# Tuning a minibinder against bacterial UTP--glucose-1-phosphate uridylyltransferase

This site on bacterial UTP--glucose-1-phosphate uridylyltransferase posed a mixed chemical problem: helices rich in phenylalanine and leucine, with tyrosines and charged side chains close by. A binder had to cover the greasy surface without stranding those polar groups away from water or a partner.

Target sequence: MALDLAVVPVAGLGTRLLPATKSQPKEMLPVGRRPVVQYVVEELRESGIKRILFVTGYGKSSIEDFFDVNQQLTTHLRQTGKEEQLAELAFERSQVQYAYTRQREQLGLGHAVLIGEPFVGKQPFVVALGDSIIGMHAKSHIVERMINEYEKTKADVIVCFEELDNPKDVVNYGIAKPKGTITGDVFELESLVEKPAVDEAPSNLAVAARYVFSPAIFEELQKTERGKGGEIQLTDAMQQVLKKGGKGIGIRLPKDEPRFDIGNFESYFQAFVDFALSDPQFGEGLEIYLREKLSLKSEEE

Starting 68-residue minibinder: GRKREVYDFSIFDLNGKQAITMLLSYAAHEGLAKAEGDTEKADEYEDITDQAIEWVKENNPEAREYLS

Backbone model:
Amino acid sequence: MALDLAVVPVAGLGTRLLPATKSQPKEMLPVGRRPVVQYVVEELRESGIKRILFVTGYGKSSIEDFFDVNQQLTTHLRQTGKEEQLAELAFERSQVQYAYTRQREQLGLGHAVLIGEPFVGKQPFVVALGDSIIGMHAKSHIVERMINEYEKTKADVIVCFEELDNPKDVVNYGIAKPKGTITGDVFELESLVEKPAVDEAPSNLAVAARYVFSPAIFEELQKTERGKGGEIQLTDAMQQVLKKGGKGIGIRLPKDEPRFDIGNFESYFQAFVDFALSDPQFGEGLEIYLREKLSLKSEEE
Amino acid sequence: GRKREVYDFSIFDLNGKQAITMLLSYAAHEGLAKAEGDTEKADEYEDITDQAIEWVKENNPEAREYLS
Repeated sequence: MALDLAVVPVAGLGTRLLPATKSQPKEMLPVGRRPVVQYVVEELRESGIKRILFVTGYGKSSIEDFFDVNQQLTTHLRQTGKEEQLAELAFERSQVQYAYTRQREQLGLGHAVLIGEPFVGKQPFVVALGDSIIGMHAKSHIVERMINEYEKTKADVIVCFEELDNPKDVVNYGIAKPKGTITGDVFELESLVEKPAVDEAPSNLAVAARYVFSPAIFEELQKTERGKGGEIQLTDAMQQVLKKGGKGIGIRLPKDEPRFDIGNFESYFQAFVDFALSDPQFGEGLEIYLREKLSLKSEEE
Repeated sequence: GRKREVYDFSIFDLNGKQAITMLLSYAAHEGLAKAEGDTEKADEYEDITDQAIEWVKENNPEAREYLS
């Protein structure tokens, strides 16, 4: 069966962005001129994904509305001749099918993925975190490459990894333990270590928001859910699949397809600025505007 | 006129370099809104950006060294 299904968790708590006076989903925050989740969907669509299951939560109805066709707005823009703005709605006409389900309790990422099981069934699938953009303006082939690796190997766990610039940052991430020596971007994955101490980290390769799974992941996710009532960690389920003989593959994210994580405000501010300044239409003029608005000192001074 | 909302930038707990990035982000929101012709959004972000600049000048000495 062709792998064309993705699960996109978006159930995390909303954040307030000034000037917003109420919570909105962090996945709907604009980065440059588009919401985060639009970039995630565009990346998935360009990689051959045809069906997307969003795992939502309280306060996330705007995500559902965003991917619906807004016929009233489309008609207005056509009647007023606003061709550029009409082009920005082209994503509404994509052939991607959307479904929505809710994570009713905040039990972590592993639980969000498990909620997808009734819809995924026995199919392989992508998991893409709804709060991370891969590549500037979503220009990335990483999910396509991960799908191709699945077709080639039928691995149970395929994980995208970003090489950390600062080795001390391993304490914040799930870190790859490769099987043997890595000679390229694709490698066998022995296990994962969650948030290791710096001197215990098996590599500097950090989990980077994109996964491909066989349905074997669900058995391990269910086992954790049934016994505890605590959070289900996706990393723990992956480790159990691998420990029980499942096949694991890691893929290194290319340096020219960076990950933009909007999970905290400093990262969000940085991502917004990077996307705005690299906007092909407005970025150059915006740089001039920002220097004047903020009276920035030149670094060469 | 309408009363202006007063914003609390301390909620972000930013160091000086991060505070400059915040100012860039708000000013970029304003600039893109202006370029797209969304005057209401542009006005809102202009107010936020202006308040953020004053807050940084008053409350973040490290960040002030990047501003004229």

Nothing here was measured; every structure and outcome was computed. Each variant was made from, and compared with, the best design so far, called the incumbent.

## 1. H29R/T49L

His29, on the binder's first helix, hydrogen-bonded to target Tyr268 and lay against both that ring and Phe272. Thr49, on its second helix, touched target Lys293.

H29R/T49L left the design a far weaker predicted binder, with no reliable bound arrangement. Arginine may have fitted poorly among the aromatic rings, but this pair alone could not assign blame.

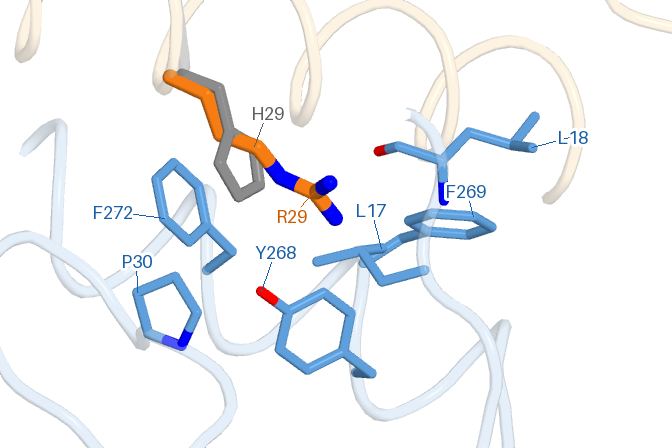
H29R laid onto the earlier pose, with the old side chain gray, the new one orange, and target residues including Tyr268 and Phe272 blue. Dashes in these pictures mark polar contacts in a single prediction; the text goes by what most predictions agree on, which may be fewer bonds.

## 2. E65K

Glu65, on the binder's third helix, made a backbone hydrogen bond to target Lys297. Introducing E65K increased predicted affinity, and this variant became the incumbent.

Lys65 only grazed Lys297. Elsewhere, binder Phe12 reached target Leu17 and binder Tyr45 reached target Leu18, while binder Leu32 lost target Arg33. The benefit may have come from a small reseating, since the lysine's own contacts did not explain it.

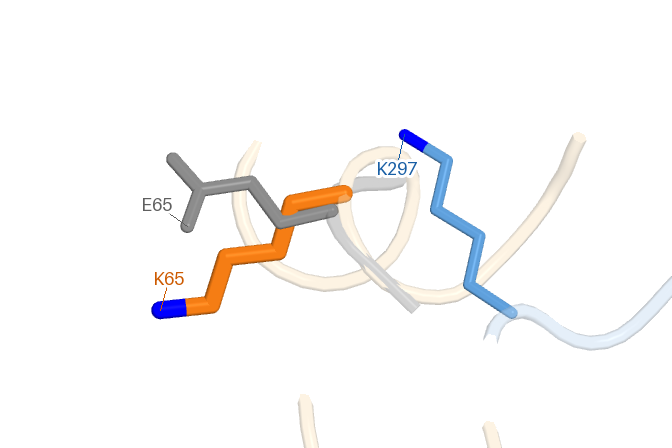
E65K beside target Lys297.

## 3. E5K

Glu5, in a binder loop, just brushed target Ala20. Scored against the target, E5K showed a large loss in predicted affinity.

The binder could no longer be placed with confidence. So faint a contact did not account for that, though the charge reversal might have disturbed the binder's own fold.

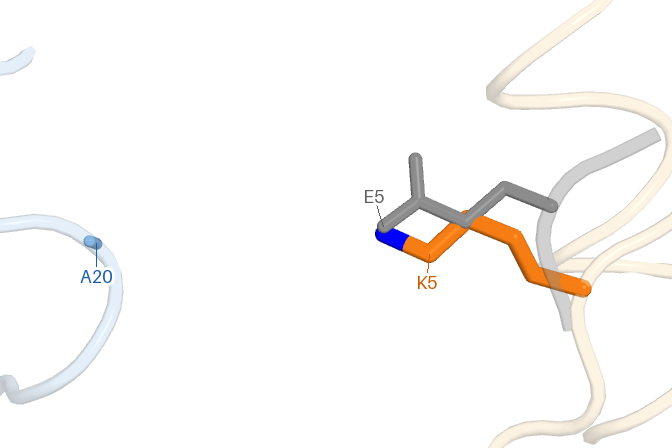
E5K near target Ala20.

## 4. E30R

Glu30, on the binder's first helix, hydrogen-bonded to target Tyr289, rested against its ring and formed a salt bridge with target Lys293. E30R made for a much weaker binder in the prediction.

No dependable complex emerged. Arginine probably replaced attraction to Lys293 with repulsion, and it could not accept a hydrogen bond as a carboxylate does.

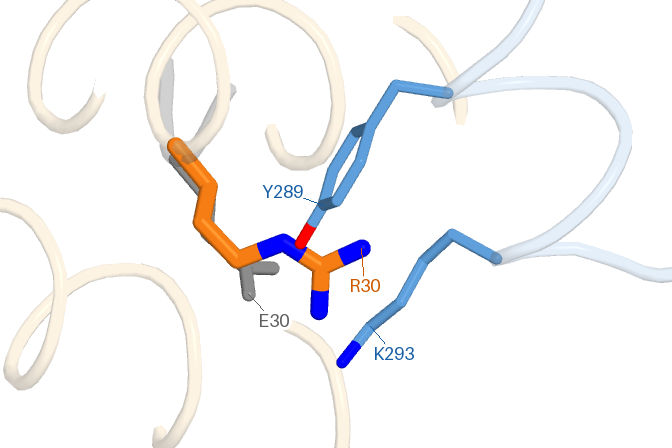
E30R laid onto the earlier pose, with target Tyr289 and Lys293.

## 5. M22D

Met22, also on the binder's first helix, leaned on target Phe269. Introducing M22D sharply decreased computed affinity.

The binding geometry became uncertain. Methionine offered the ring a flexible, nonpolar surface, whereas the short, charged aspartate would likely have paid heavily to shed its water there.

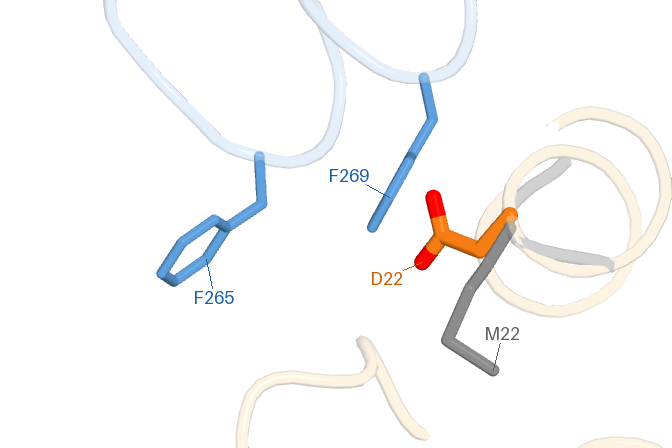
M22D laid onto the earlier pose, with target Phe265 and Phe269.

## 6. S25A/H29M

Binder Ser25 touched target Phe269, a helical turn from where binder His29 met target Tyr268 and Phe272. Variant S25A/H29M showed a large predicted loss in affinity.

It found no convincing position on the target. Methionine presumably could not replace histidine's ring and hydrogen bond, although removing the serine hydroxyl might also have mattered.

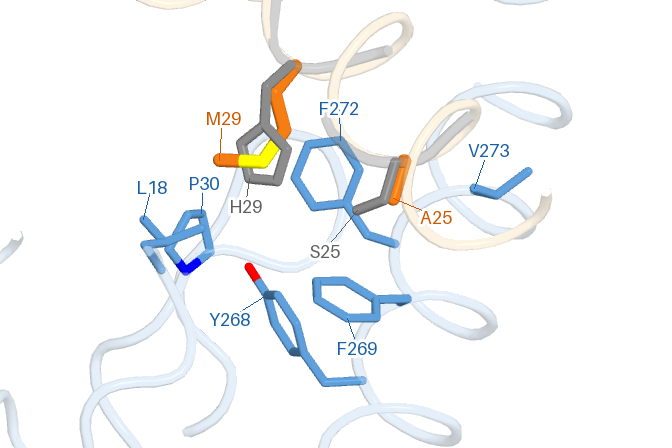
S25A/H29M laid onto the earlier pose, with target residues including Tyr268, Phe269 and Phe272.

## 7. Y26L

Tyr26, on the binder's first helix, spanned target Leu18, Pro19 and Phe269. Y26L left an about equally good predicted binder, and the incumbent stayed.

Leu26 merely skimmed Leu18, and the backbone hydrogen bond between binder Tyr66 and target Lys297 disappeared. Binder Phe12 gained contact with Leu18, which perhaps compensated.

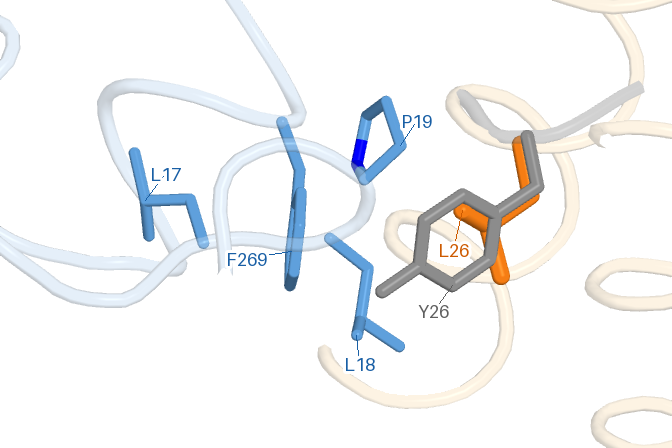
Y26L among target Leu17, Leu18, Pro19 and Phe269.

## 8. Y66K

Tyr66, on the binder's third helix, held target Lys297 through a backbone-to-backbone hydrogen bond. Introducing Y66K raised predicted affinity, so it joined E65K in the incumbent.

Lys66 kept that bond, which required no particular side chain. Binder Ile48 now met target Ala20, and binder Leu67 met target Leu294. That extra nonpolar contact plausibly supplied the gain.

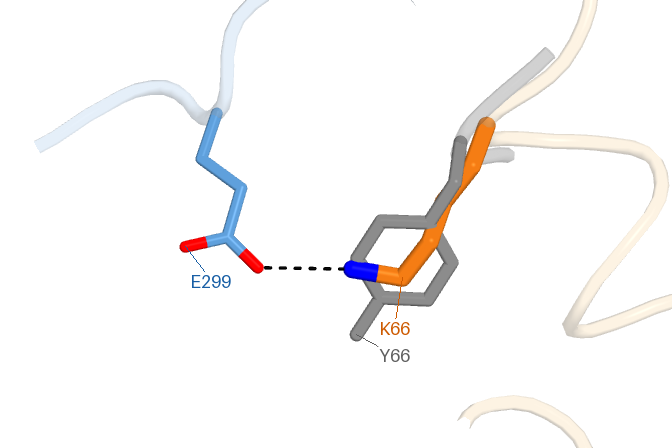
Y66K with target Glu299.

## 9. E30Y

Binder Glu30 still engaged both Tyr289 and Lys293 on the target. For E30Y, the computed result was a large drop in affinity.

No trustworthy bound structure resulted. Tyrosine added no positive charge, so repulsion alone could not explain both swaps tried here. Loss of the carboxylate was the likelier common cause.

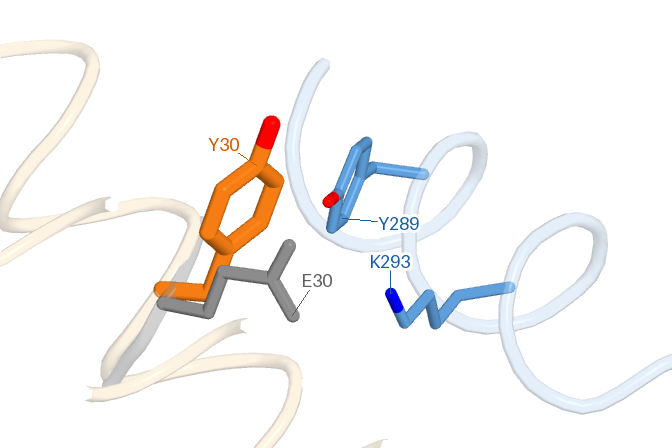
E30Y laid onto the earlier pose, with target Tyr289 and Lys293.

## 10. K34Y

Lys34, on the binder's first helix, lay along target Tyr289 and hydrogen-bonded to it. K34Y left the design a far weaker binder by prediction.

Tyr34 made no lasting target contact. Binder Tyr7 also lost target Ala20, binder Tyr26 lost target Pro19, and binder Glu36 lost its salt bridge to target Arg33. Such scattered losses suggested that the whole binder had shifted.

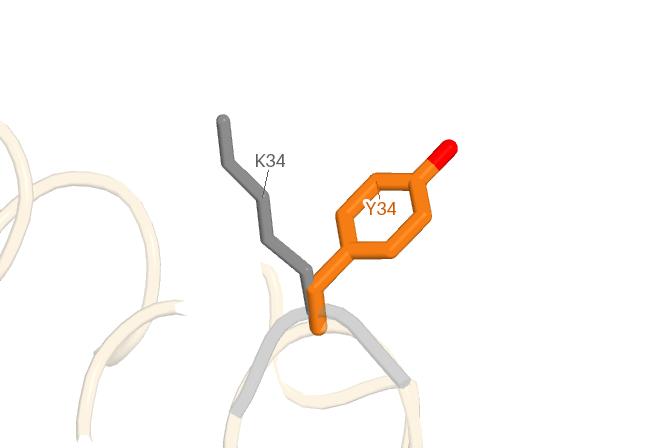
K34Y with the old binder laid onto the new pose and no target residue near enough to draw.

## 11. H29R

In the current incumbent, binder His29 rested against target Phe272. Introducing H29R alone greatly decreased modelled affinity.

Again the complex was unresolved, showing that this swap did not need T49L to do harm. A long, charged side chain apparently suited this aromatic patch much less than a compact ring did.

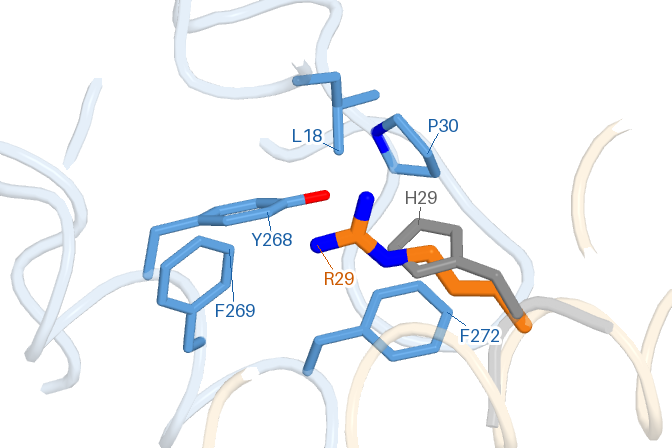
H29R laid onto the earlier pose, with target residues including Tyr268, Phe269 and Phe272.

## 12. E36M/K66R

Glu36, on the binder's first helix, touched target Arg33 and Phe282 and formed a salt bridge with the arginine. Binder Lys66 had its backbone bond to target Lys297. Variant E36M/K66R showed a gain in predicted affinity and became the incumbent.

Met36 kept both neighbours without the salt bridge, while Arg66 only brushed target Ser295, Leu296 and Lys297. Binder Leu32 regained target Arg33 but left Phe272; binder Tyr7 and Leu24 lost target Ala20 and Val273, respectively. Methionine may have better suited the phenyl ring and arginine's hydrocarbon stem, but neither swap was tested alone.

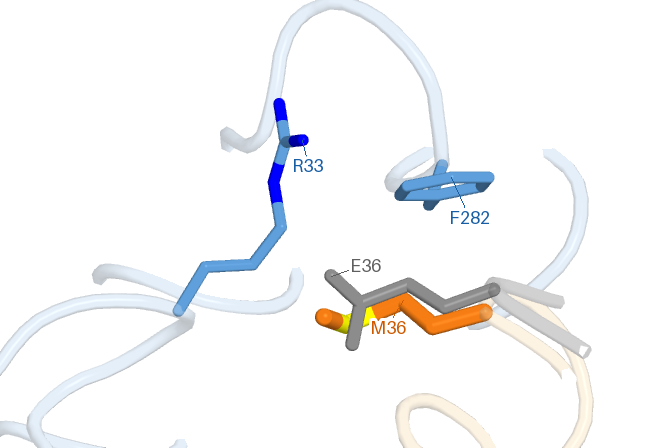
E36M with target Arg33 and Phe282.

## 13. E44I

Glu44, on the binder's second helix, had no consistent target contact. E44I left predicted binding about as good as before and was not kept.

Ile44 found no partner either, probably explaining the indifference. A new salt bridge between binder Arg66 and target Glu299 brought no evident net benefit.

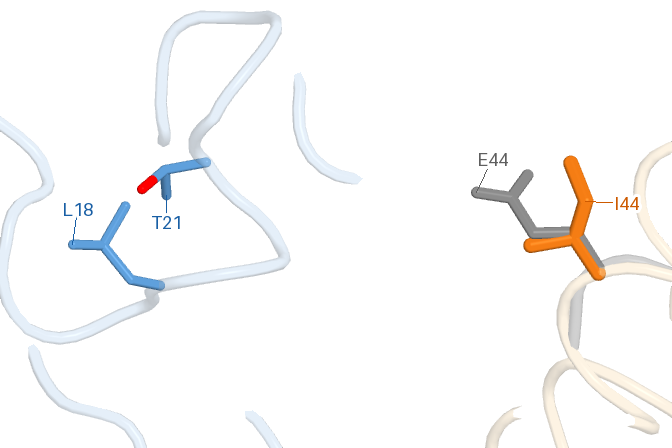
E44I with target Leu18 and Thr21.

## 14. I20T/E30L

Ile20, on the binder's first helix, touched target Leu296, while binder Glu30 retained its bonds to target Tyr289 and Lys293. Introducing I20T/E30L steeply decreased predicted affinity.

Thr20 lost steady contact, and Leu30 lay against Tyr289 without either polar bond. Binder Lys34's hydrogen bond to Tyr289 and binder Thr49's contact with Lys293 also vanished. This fitted a need for the carboxylate, although I20T could have contributed.

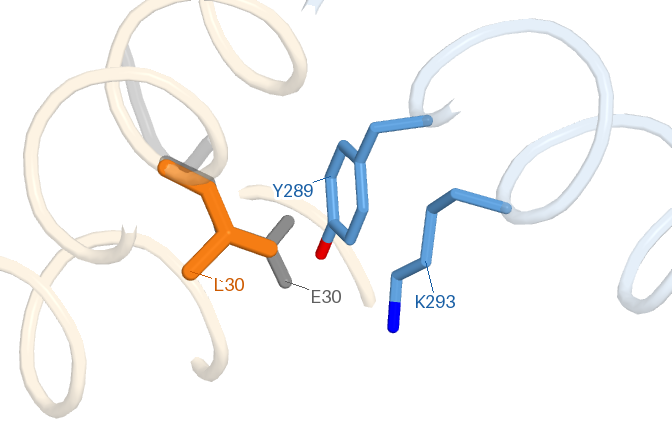
E30L with target Tyr289 and Lys293.

## 15. R66A

Binder Arg66 lightly touched target Ser295, Leu296 and Lys297. Scored against the target, R66A showed essentially no change in predicted affinity, so the incumbent stayed.

Ala66 made the same glancing contacts. The arginine side chain therefore seemed dispensable, hinting, without proof, that Met36 drove the earlier paired gain.

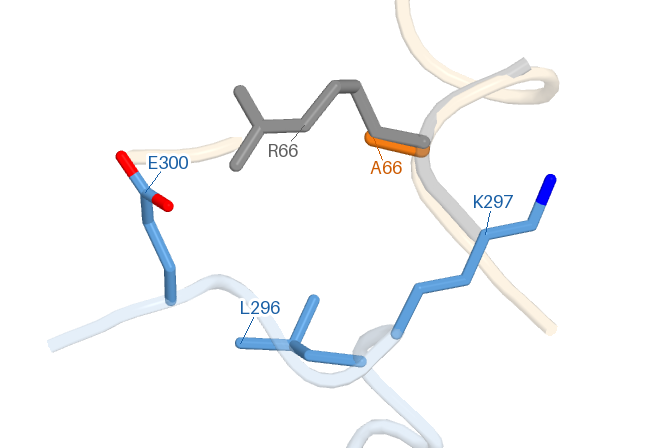
R66A with target Leu296, Lys297 and Glu300.

## The resulting design and what the predictions favored

The best design was variant 12, carrying E36M/E65K/Y66R relative to the start. It was predicted to bind far better than the starting design, with a confidently modelled interface.

Final sequence: GRKREVYDFSIFDLNGKQAITMLLSYAAHEGLAKAMGDTEKADEYEDITDQAIEWVKENNPEARKRLS

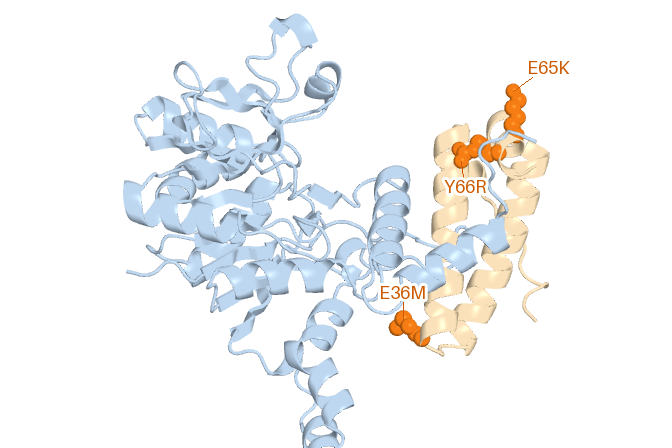
The final complex, with the target pale blue, the binder pale orange and the side chains changed by E36M/E65K/Y66R as orange spheres.

The predictions favored a first helix that covered the target's greasy surface with nonpolar side chains: binder Met22 on target Phe269, binder Leu23 and Leu24 on target Leu294, and binder Leu32 and Met36 around target Arg33 and Phe282. They also favored specific polar partners: a compact histidine at binder position 29 for target Tyr268 and Phe272, glutamate at 30 for target Tyr289 and Lys293, and lysine at 34 for target Tyr289.

The computed results argued against aspartate at binder position 22, arginine at 29, removing the acid at 30, tyrosine at 34 and, for unclear reasons, lysine at 5. Positions 26, 44 and 66 tolerated substantial swaps. Every predicted gain came from changing the third helix, once together with position 36, while leaving the central polar residues in place.